The target was a bacterial Lcl C-terminal domain-containing protein.

Target sequence: MNDQPRFVDNGDGTIQDNKTGLAWAKKDSFQIAGDWVNFQEALQLIDQLNKKDYLGFHDWRMPEKEEIAELYNPEFKLNARSNKEIHISDLFEPGCGIGSWCLPFDQQAAFYFEFQGGNAQHYDQDFTQGYVRPVRLWPDD

Starting minibinder sequence: NRIEEAMEKLSDAEKRLVLKLAAFIAAARASGSSSAEEKIRRAVSMLKSQGAEFREVAAIVLRILNQ

A model of the two together, with the target as the first chain:
């Protein structure tokens, strides 16, 4: 069995997941940009992060539902905004949002993953406001 | 007025969120879309349930919706 920790703080503003080979932004969209986002605004934020090479990277993307779900573990405890307890690693920045937009989407709705219960649900793309946690592929080298 | 007074107590981010949702309400009314109004009402209800940080925003937007 691999004795590496599941998650590692890379020290560059990213959190590496040793299971999936993904790296996550340590801060979410509200911590980065200071606003809640609907789904399209979340995509726009990610585009802007790539244009400015946020943390030195330009391959940020919206997570897939299956990818964001890998952050959830009922054993993990982190204080999100408004002192809400969520179940992702405490290596992530405290005071983050309670969920994240994720793929897939259609013309009316997108998935939103909630870290309190570990569930994804469809929400209207325009009217529902939330957060996004950017992700990228972490090279092994 | 009372909405303006409530708005003055909000952070800048909360003000921007209220204005965004108010614009959606205005657009839904201009188009006569009861479906869009219903979706906005559900979104505000879900926002309200997410925590105390949304209580003031939700209250203001619901007041606009109920006009």
């Amino acid at each position: 069995m691999n004795d590496q920790p599941r998650f590692v703080d890379n020290g560059d503003g990213t959190i590496q997941d040793n299971k999936t080979g993904l790296a996550w932004a340590k801060k979410d969209s509200f911590q980065i940009a200071g606003d809640w986002v609907n789904f399209q605004e979340a995509l726009q934020l990610i585009d802007q992060l790539n244009k400015k090479d946020y943390l030195g990277f330009h391959d940020w993307r919206m997570p897939e539902k299956e990818e964001i779900a890998e952050l959830y573990n009922p054993e993990f405890k982190l204080n999100a905004r408004s002192n809400k307890e969520i179940h992702i690693s405490d290596l992530f920045e405290p005071g983050c949002g309670i969920g994240s937009w994720c793929l897939p989407f259609d013309q009316q709705a997108a998935f939103y993953f909630e870290f309190q219960g570990g569930n994804a649900q469809h929400y209207d793309q325009d009217f529902t406001q939330g957060y996004v946690r950017p992700v990228r592929l972490w090279p092994d080298d | 007025n009372r909405i303006e007074e409530a708005m003055e107590k909000l952070s800048d981010a909360e003000k921007r969120l209220v204005l965004k949702l108010a614009a959606f309400i205005a657009a839904a009314r201009a188009s006569g879309s009861s479906s869009a109004e219903e979706k906005i009402r559900r979104a505000v209800s879900m926002l309200k349930s997410q925590g105390a940080e949304f209580r003031e925003v939700a209250a203001i937007v619901l007041r606009i919706l109920n006009q």

All structures and effects on binding described here are a model's predictions, plausible perhaps, but never measured.

K20Q underperformed the starting sequence in silico by a wide margin. Lys20, in the binder's second helix, had formed a salt bridge with target Glu41 and a hydrogen bond to target Gln129. With glutamine there, the binder could not be placed reliably on the target. Glutamine can hydrogen-bond but is shorter and uncharged, so losing the ion pair was a likely cause.

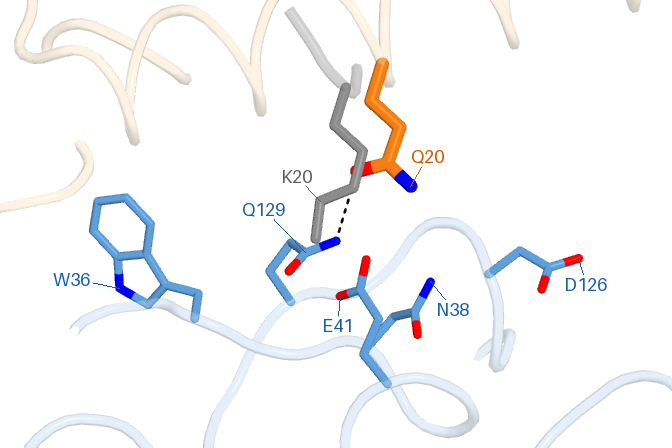
K20Q beside target Trp36, Glu41 and Gln129, with the old side chain in gray, the new one in orange and target residues in blue. Dashes in these pictures mark polar contacts in a single prediction; only those that persist from model to model count as bonds in the text.

L47M/Q50I, both in the third helix, outperformed the starting sequence and became the parent sequence. Leu47 had made no consistent contact, whereas the flexible Met47 reached target Thr128 and Gln129. Gln50 had only grazed the target, while Ile50 settled against its Ile98 and Tyr123. The added nonpolar packing probably outweighed a lost contact between binder Phe24 and target Asp126, though neither mutation could be credited alone.

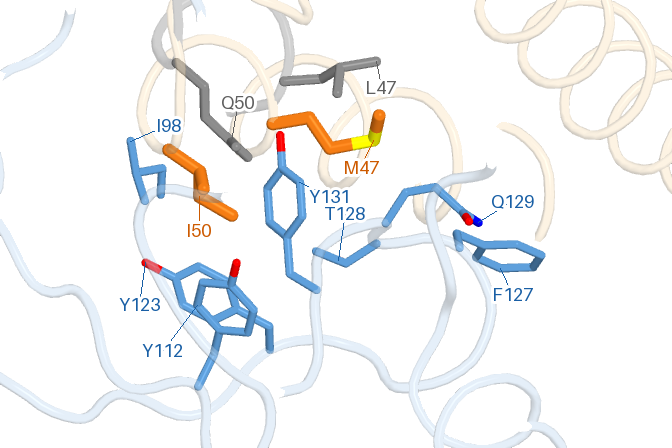
L47M/Q50I with target Ile98, Tyr123, Thr128 and Gln129.

I50L/A52G performed on par with the parent sequence and was not kept. Leu50 held on to target Ile98 but lost Tyr123, and binder Phe24 regained target Asp126. Position 52, in the fourth helix, stayed at the fringe of the interface as either alanine or glycine. Keeping a hydrophobic side chain against target Ile98 may have been enough.

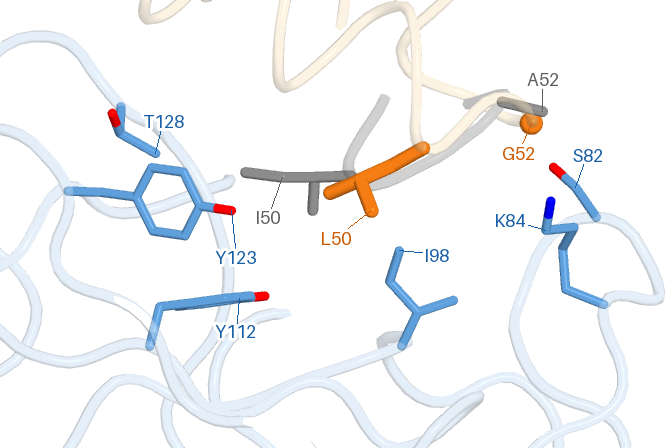
I50L/A52G with target Ser82, Lys84, Ile98 and Tyr123.

A43P underperformed the parent sequence. Like the alanine it replaced in the third helix, proline lay against target Phe127. Binder Leu21 and Val44 gained contacts with that ring, but binder Lys39 lost it, and Met47 lost target Gln129. Proline lacks the amide hydrogen needed for helical hydrogen bonding and may have distorted this stretch.

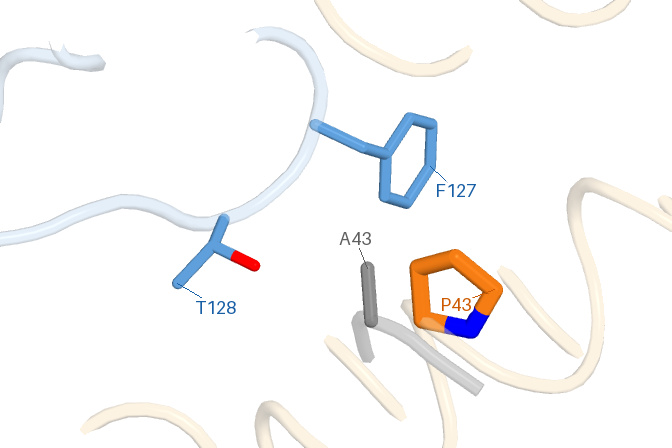
A43P with target Phe127 and Thr128.

The A43I variant also underperformed. Isoleucine touched target Asp124 as well as Phe127, yet binder Met47 lost target Gln129 and binder Glu53 lost target Trp36. Despite new contacts elsewhere, the branched side chain seemed to shift the helix from a seat that suited alanine.

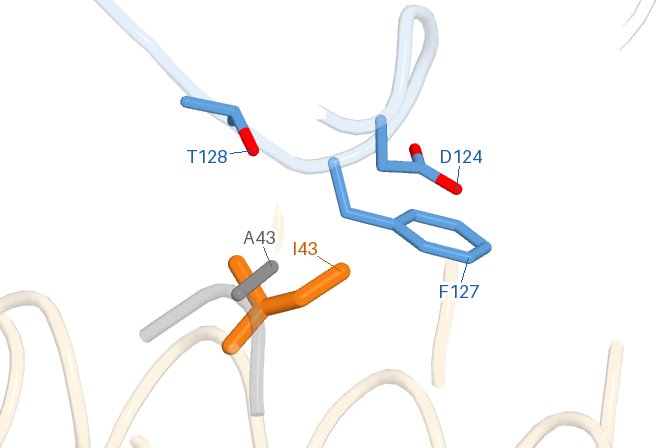
A43I with target Asp124, Phe127 and Thr128.

L21Y/I40Y/I50E heavily underperformed the parent sequence. Tyr21 hydrogen-bonded to the backbone of target Phe127 and met Gln129, both of which Leu21 had only brushed, and Tyr40 took over the packing of Ile40 on that phenylalanine. Glu50, however, had no lasting contact, giving up target Ile98 and Tyr123. Binder Met46 and Met47 also lost target Tyr123 and Gln129, respectively. A charge facing a hydrophobic patch was a plausible cause, as was crowding by the tyrosines.

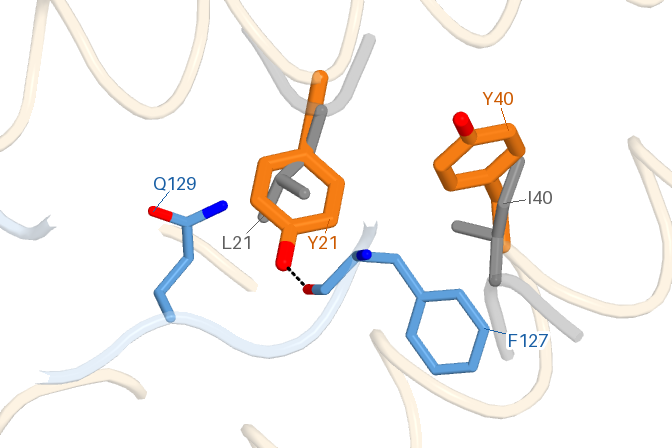
L21Y and I40Y with target Phe127 and Gln129.

With K20Y/M47L, the design underperformed severely and had no dependable binding pose. Tyrosine could not reproduce the salt bridge from Lys20 to target Glu41, and the methionine that had reached target Thr128 and Gln129 was gone. Since the starting sequence had docked with Leu47, suspicion fell mainly on position 20.

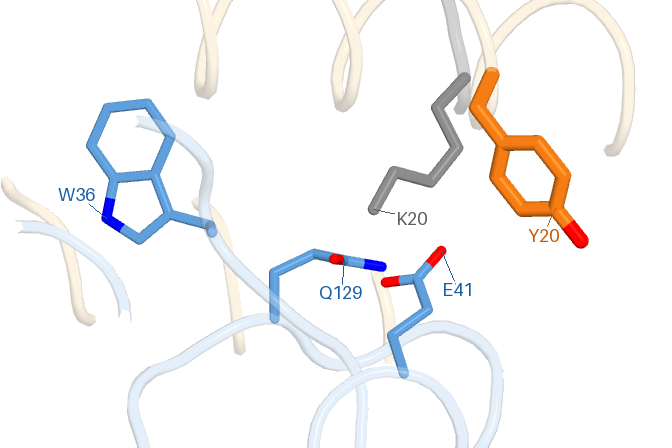
K20Y laid onto the parent sequence's pose, with target Trp36, Glu41 and Gln129.

F54Y outperformed the parent sequence and replaced it. Phe54, in the fourth helix, had rested on target Trp36 and Gln129. Tyrosine preserved that packing and added a hydrogen bond to the backbone of target Gln129. The gain most likely came from the hydroxyl, which found a polar partner without disturbing the ring's fit.

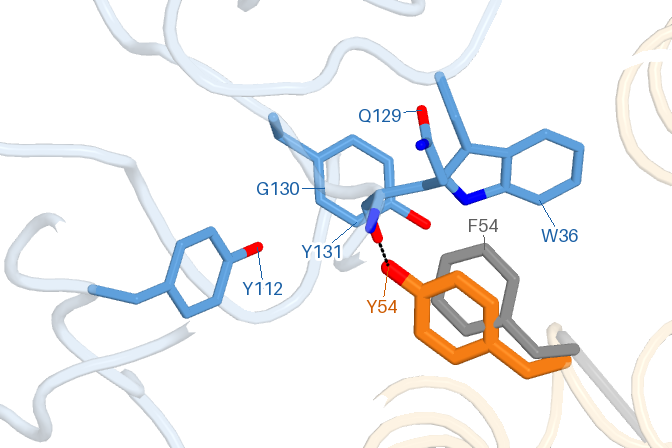
F54Y with target Trp36, Gln129, Gly130 and Tyr131.

E14Y/K20L underperformed by a large margin, leaving the binder's placement uncertain. In the second helix, Glu14 had lain against target Trp36, while Lys20 had bonded to target Glu41 and Gln129. Leucine could make neither polar interaction. The effect of Tyr14 could not be separated out, but the result again suggested a need for the lysine's charge and reach.

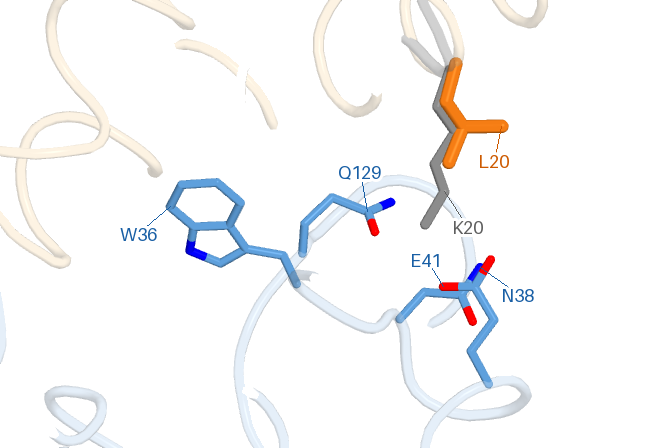
K20L laid onto the parent sequence's pose, with target Trp36, Asn38, Glu41 and Gln129.

K39R/M46I/K48A, all in the third helix, outperformed the parent sequence and was carried forward. Lys39 had hydrogen-bonded to target Gln108. Arg39 instead formed salt bridges with target Asp124 and Asp126 while remaining against Phe127. Ile46 kept the methionine's contact with target Tyr123, position 48 stayed out of the interface, and binder Ala43 gained target Thr128. Arginine's broad guanidinium group suits neighboring carboxylates and was the likeliest source of the gain, although it was not tested alone.

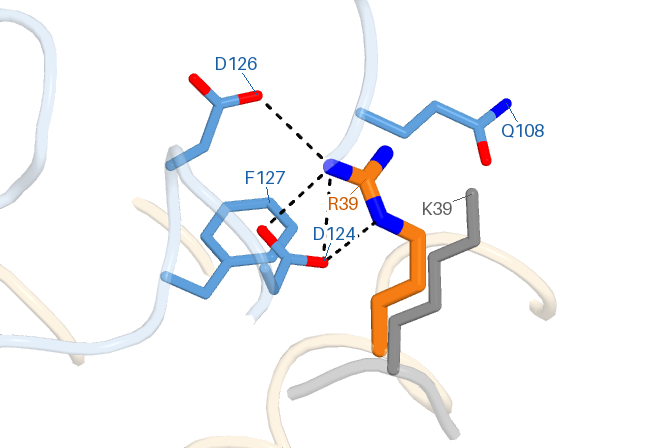
K39R with target Gln108, Asp124, Asp126 and Phe127.

I60V left performance essentially unchanged and was not adopted. Neither side chain at this fourth-helix position engaged the target, which fit the small effect of removing one carbon. A hydrogen bond from binder Tyr54 to target Trp36 disappeared at no evident cost.

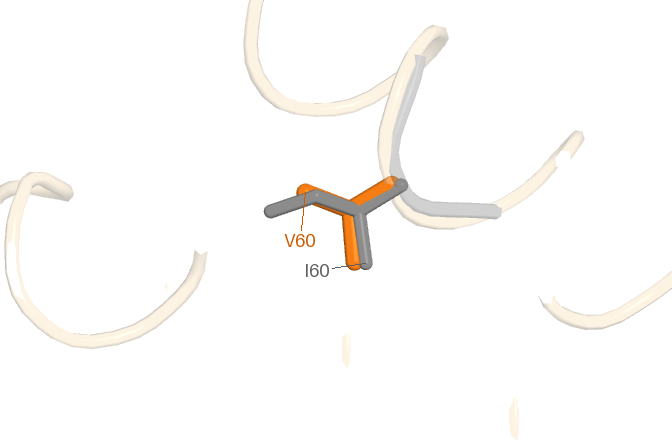
I60V, with no target residue near enough to be drawn.

A52P/A59R/N66D matched the parent sequence, which was retained. Pro52 leaned on target Ser82, which alanine had only skimmed, and positions 59 and 66 had no stable target contact before or after. Proline was perhaps tolerated because it sat at the start of the fourth helix, where its missing amide hydrogen matters little.

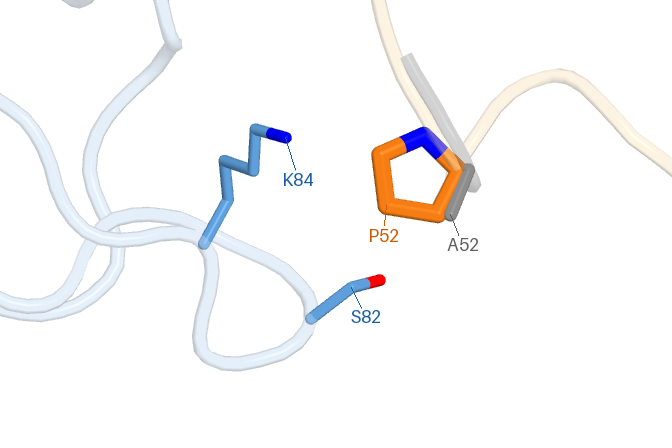
A52P with target Ser82 and Lys84.

A43Y underperformed sharply. Tyrosine kept the contacts with target Phe127 and Thr128 and added a hydrogen bond to the backbone of Gln129, but its neighbors along the helix suffered. Binder Arg39 lost its salt bridge with target Asp126, Ile46 lost target Tyr123, and Met47 lost target Thr128. The large ring apparently wedged the helix away, costing more than its hydrogen bond returned.

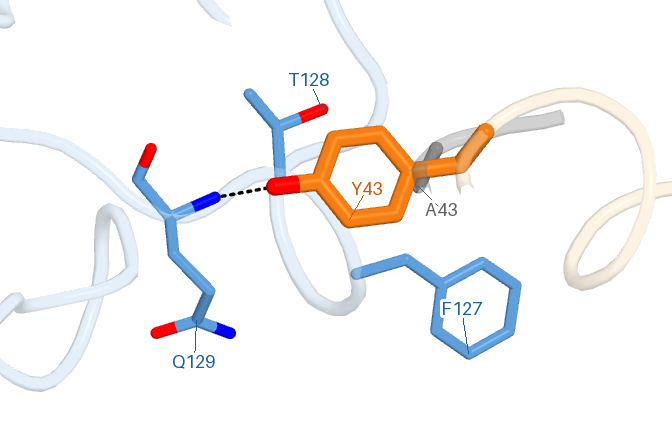
A43Y with target Phe127, Thr128 and Gln129.

R39K/Y54M greatly underperformed the parent sequence. Lys39 still touched target Phe127 but bridged to neither aspartate. Met54 kept some packing on target Trp36, but lost the hydrogen bond to it and all contact with target Gln129. Binder Met47 also slipped off target Thr128. Both mutations removed polar anchors, and their shares of the damage could not be told apart.

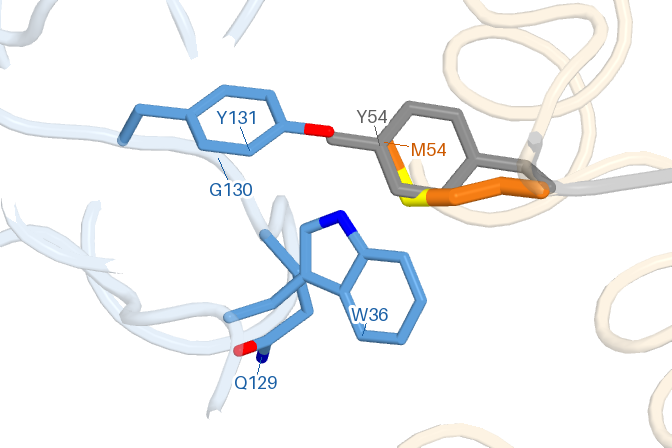
Y54M with target Trp36, Gln129, Gly130 and Tyr131.

For R16L/I40A/I50R, the result was marked underperformance, with no trustworthy model of the complex. Arg16, in the second helix, had paired with target Asp35 and hydrogen-bonded to the backbone of Gly34, neither of which a leucine side chain can do. Ala40 offered less surface than isoleucine for target Phe127, and Arg50 put a charge where isoleucine had met target Ile98. Any of these could have contributed.

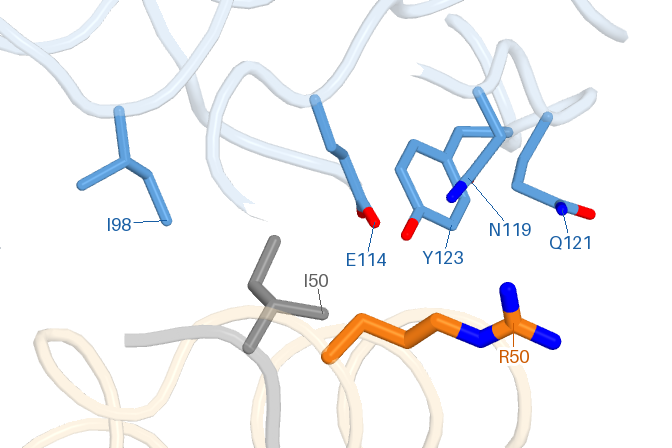
I50R with target Ile98, Glu114 and Tyr123.

A52R on its own underperformed badly. Alanine had made only a glancing contact with target Ser82, but arginine brought a positive charge close to target Lys84. Repulsion was the likely explanation, since uncharged glycine and proline had been tolerated here in other variants.

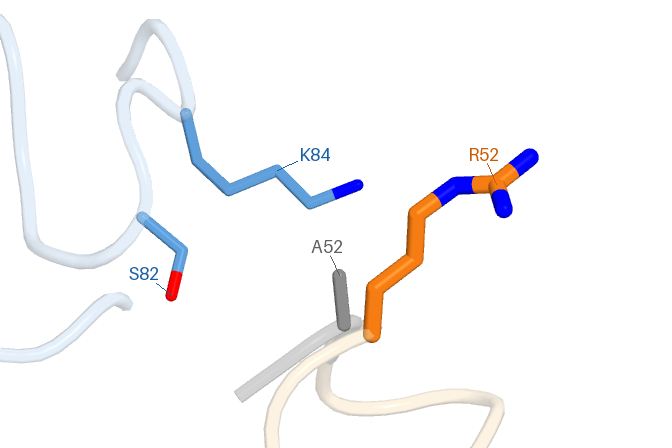
A52R with target Ser82 and Lys84.

A13S/F24Y/A43Q underperformed the parent sequence by a wide margin. In the second helix, Ser13 and Tyr24 preserved the contacts with target Phe30 and Phe127, respectively. Gln43 stayed on target Phe127 but traded Thr128 for Asp124. Binder Arg39 lost target Asp126 and Phe127, and binder Met47 lost target Thr128, while some new packing appeared elsewhere. The resemblance to A43Y pointed to crowding at position 43, though the other mutations could not be excluded.

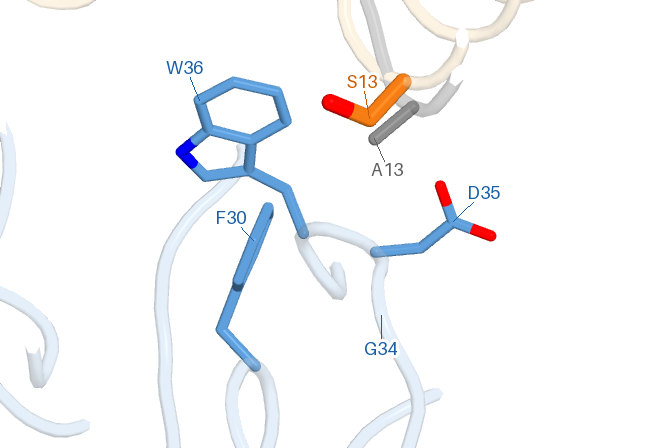
A13S with target Phe30, Gly34, Asp35 and Trp36.

The best design overall carried K39R/M46I/L47M/K48A/Q50I/F54Y. It far outperformed the starting sequence in silico, and its interface was predicted with confidence.

Final sequence: NRIEEAMEKLSDAEKRLVLKLAAFIAAARASGSSSAEERIRRAVSIMASIGAEYREVAAIVLRILNQ

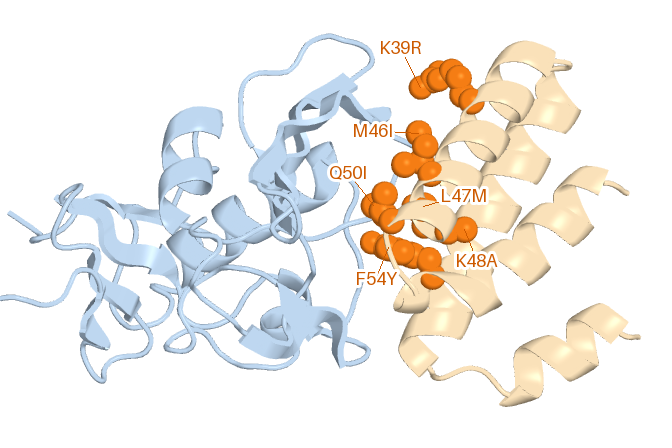
The final complex, with the target in pale blue, the binder in pale orange and side chains that differ from the start as orange spheres.

The predictions favored a binder that met the target's acidic residues with long, positive side chains: Lys20 for target Glu41, Arg39 for target Asp124 and Asp126, and Arg16 for target Asp35. The evidence was strongest for Lys20, as every variant lacking it lost a reliable pose. They also favored nonpolar packing, with binder Phe24 and Ile40 around target Phe127, Ile46 on target Tyr123, Met47 on target Thr128 and Gln129, and isoleucine or leucine at 50 on target Ile98. Binder Leu17 and Tyr54 covered target Trp36 and Gln129, and tyrosine was preferred to phenylalanine at 54, probably for its hydrogen bond to the target backbone. Position 43 did best as a small, helix-friendly alanine. The changes to avoid were bulk or proline at 43, loss of the positive charge at 20, a positive charge at 52 beside target Lys84 and, less certainly, either charge at 50.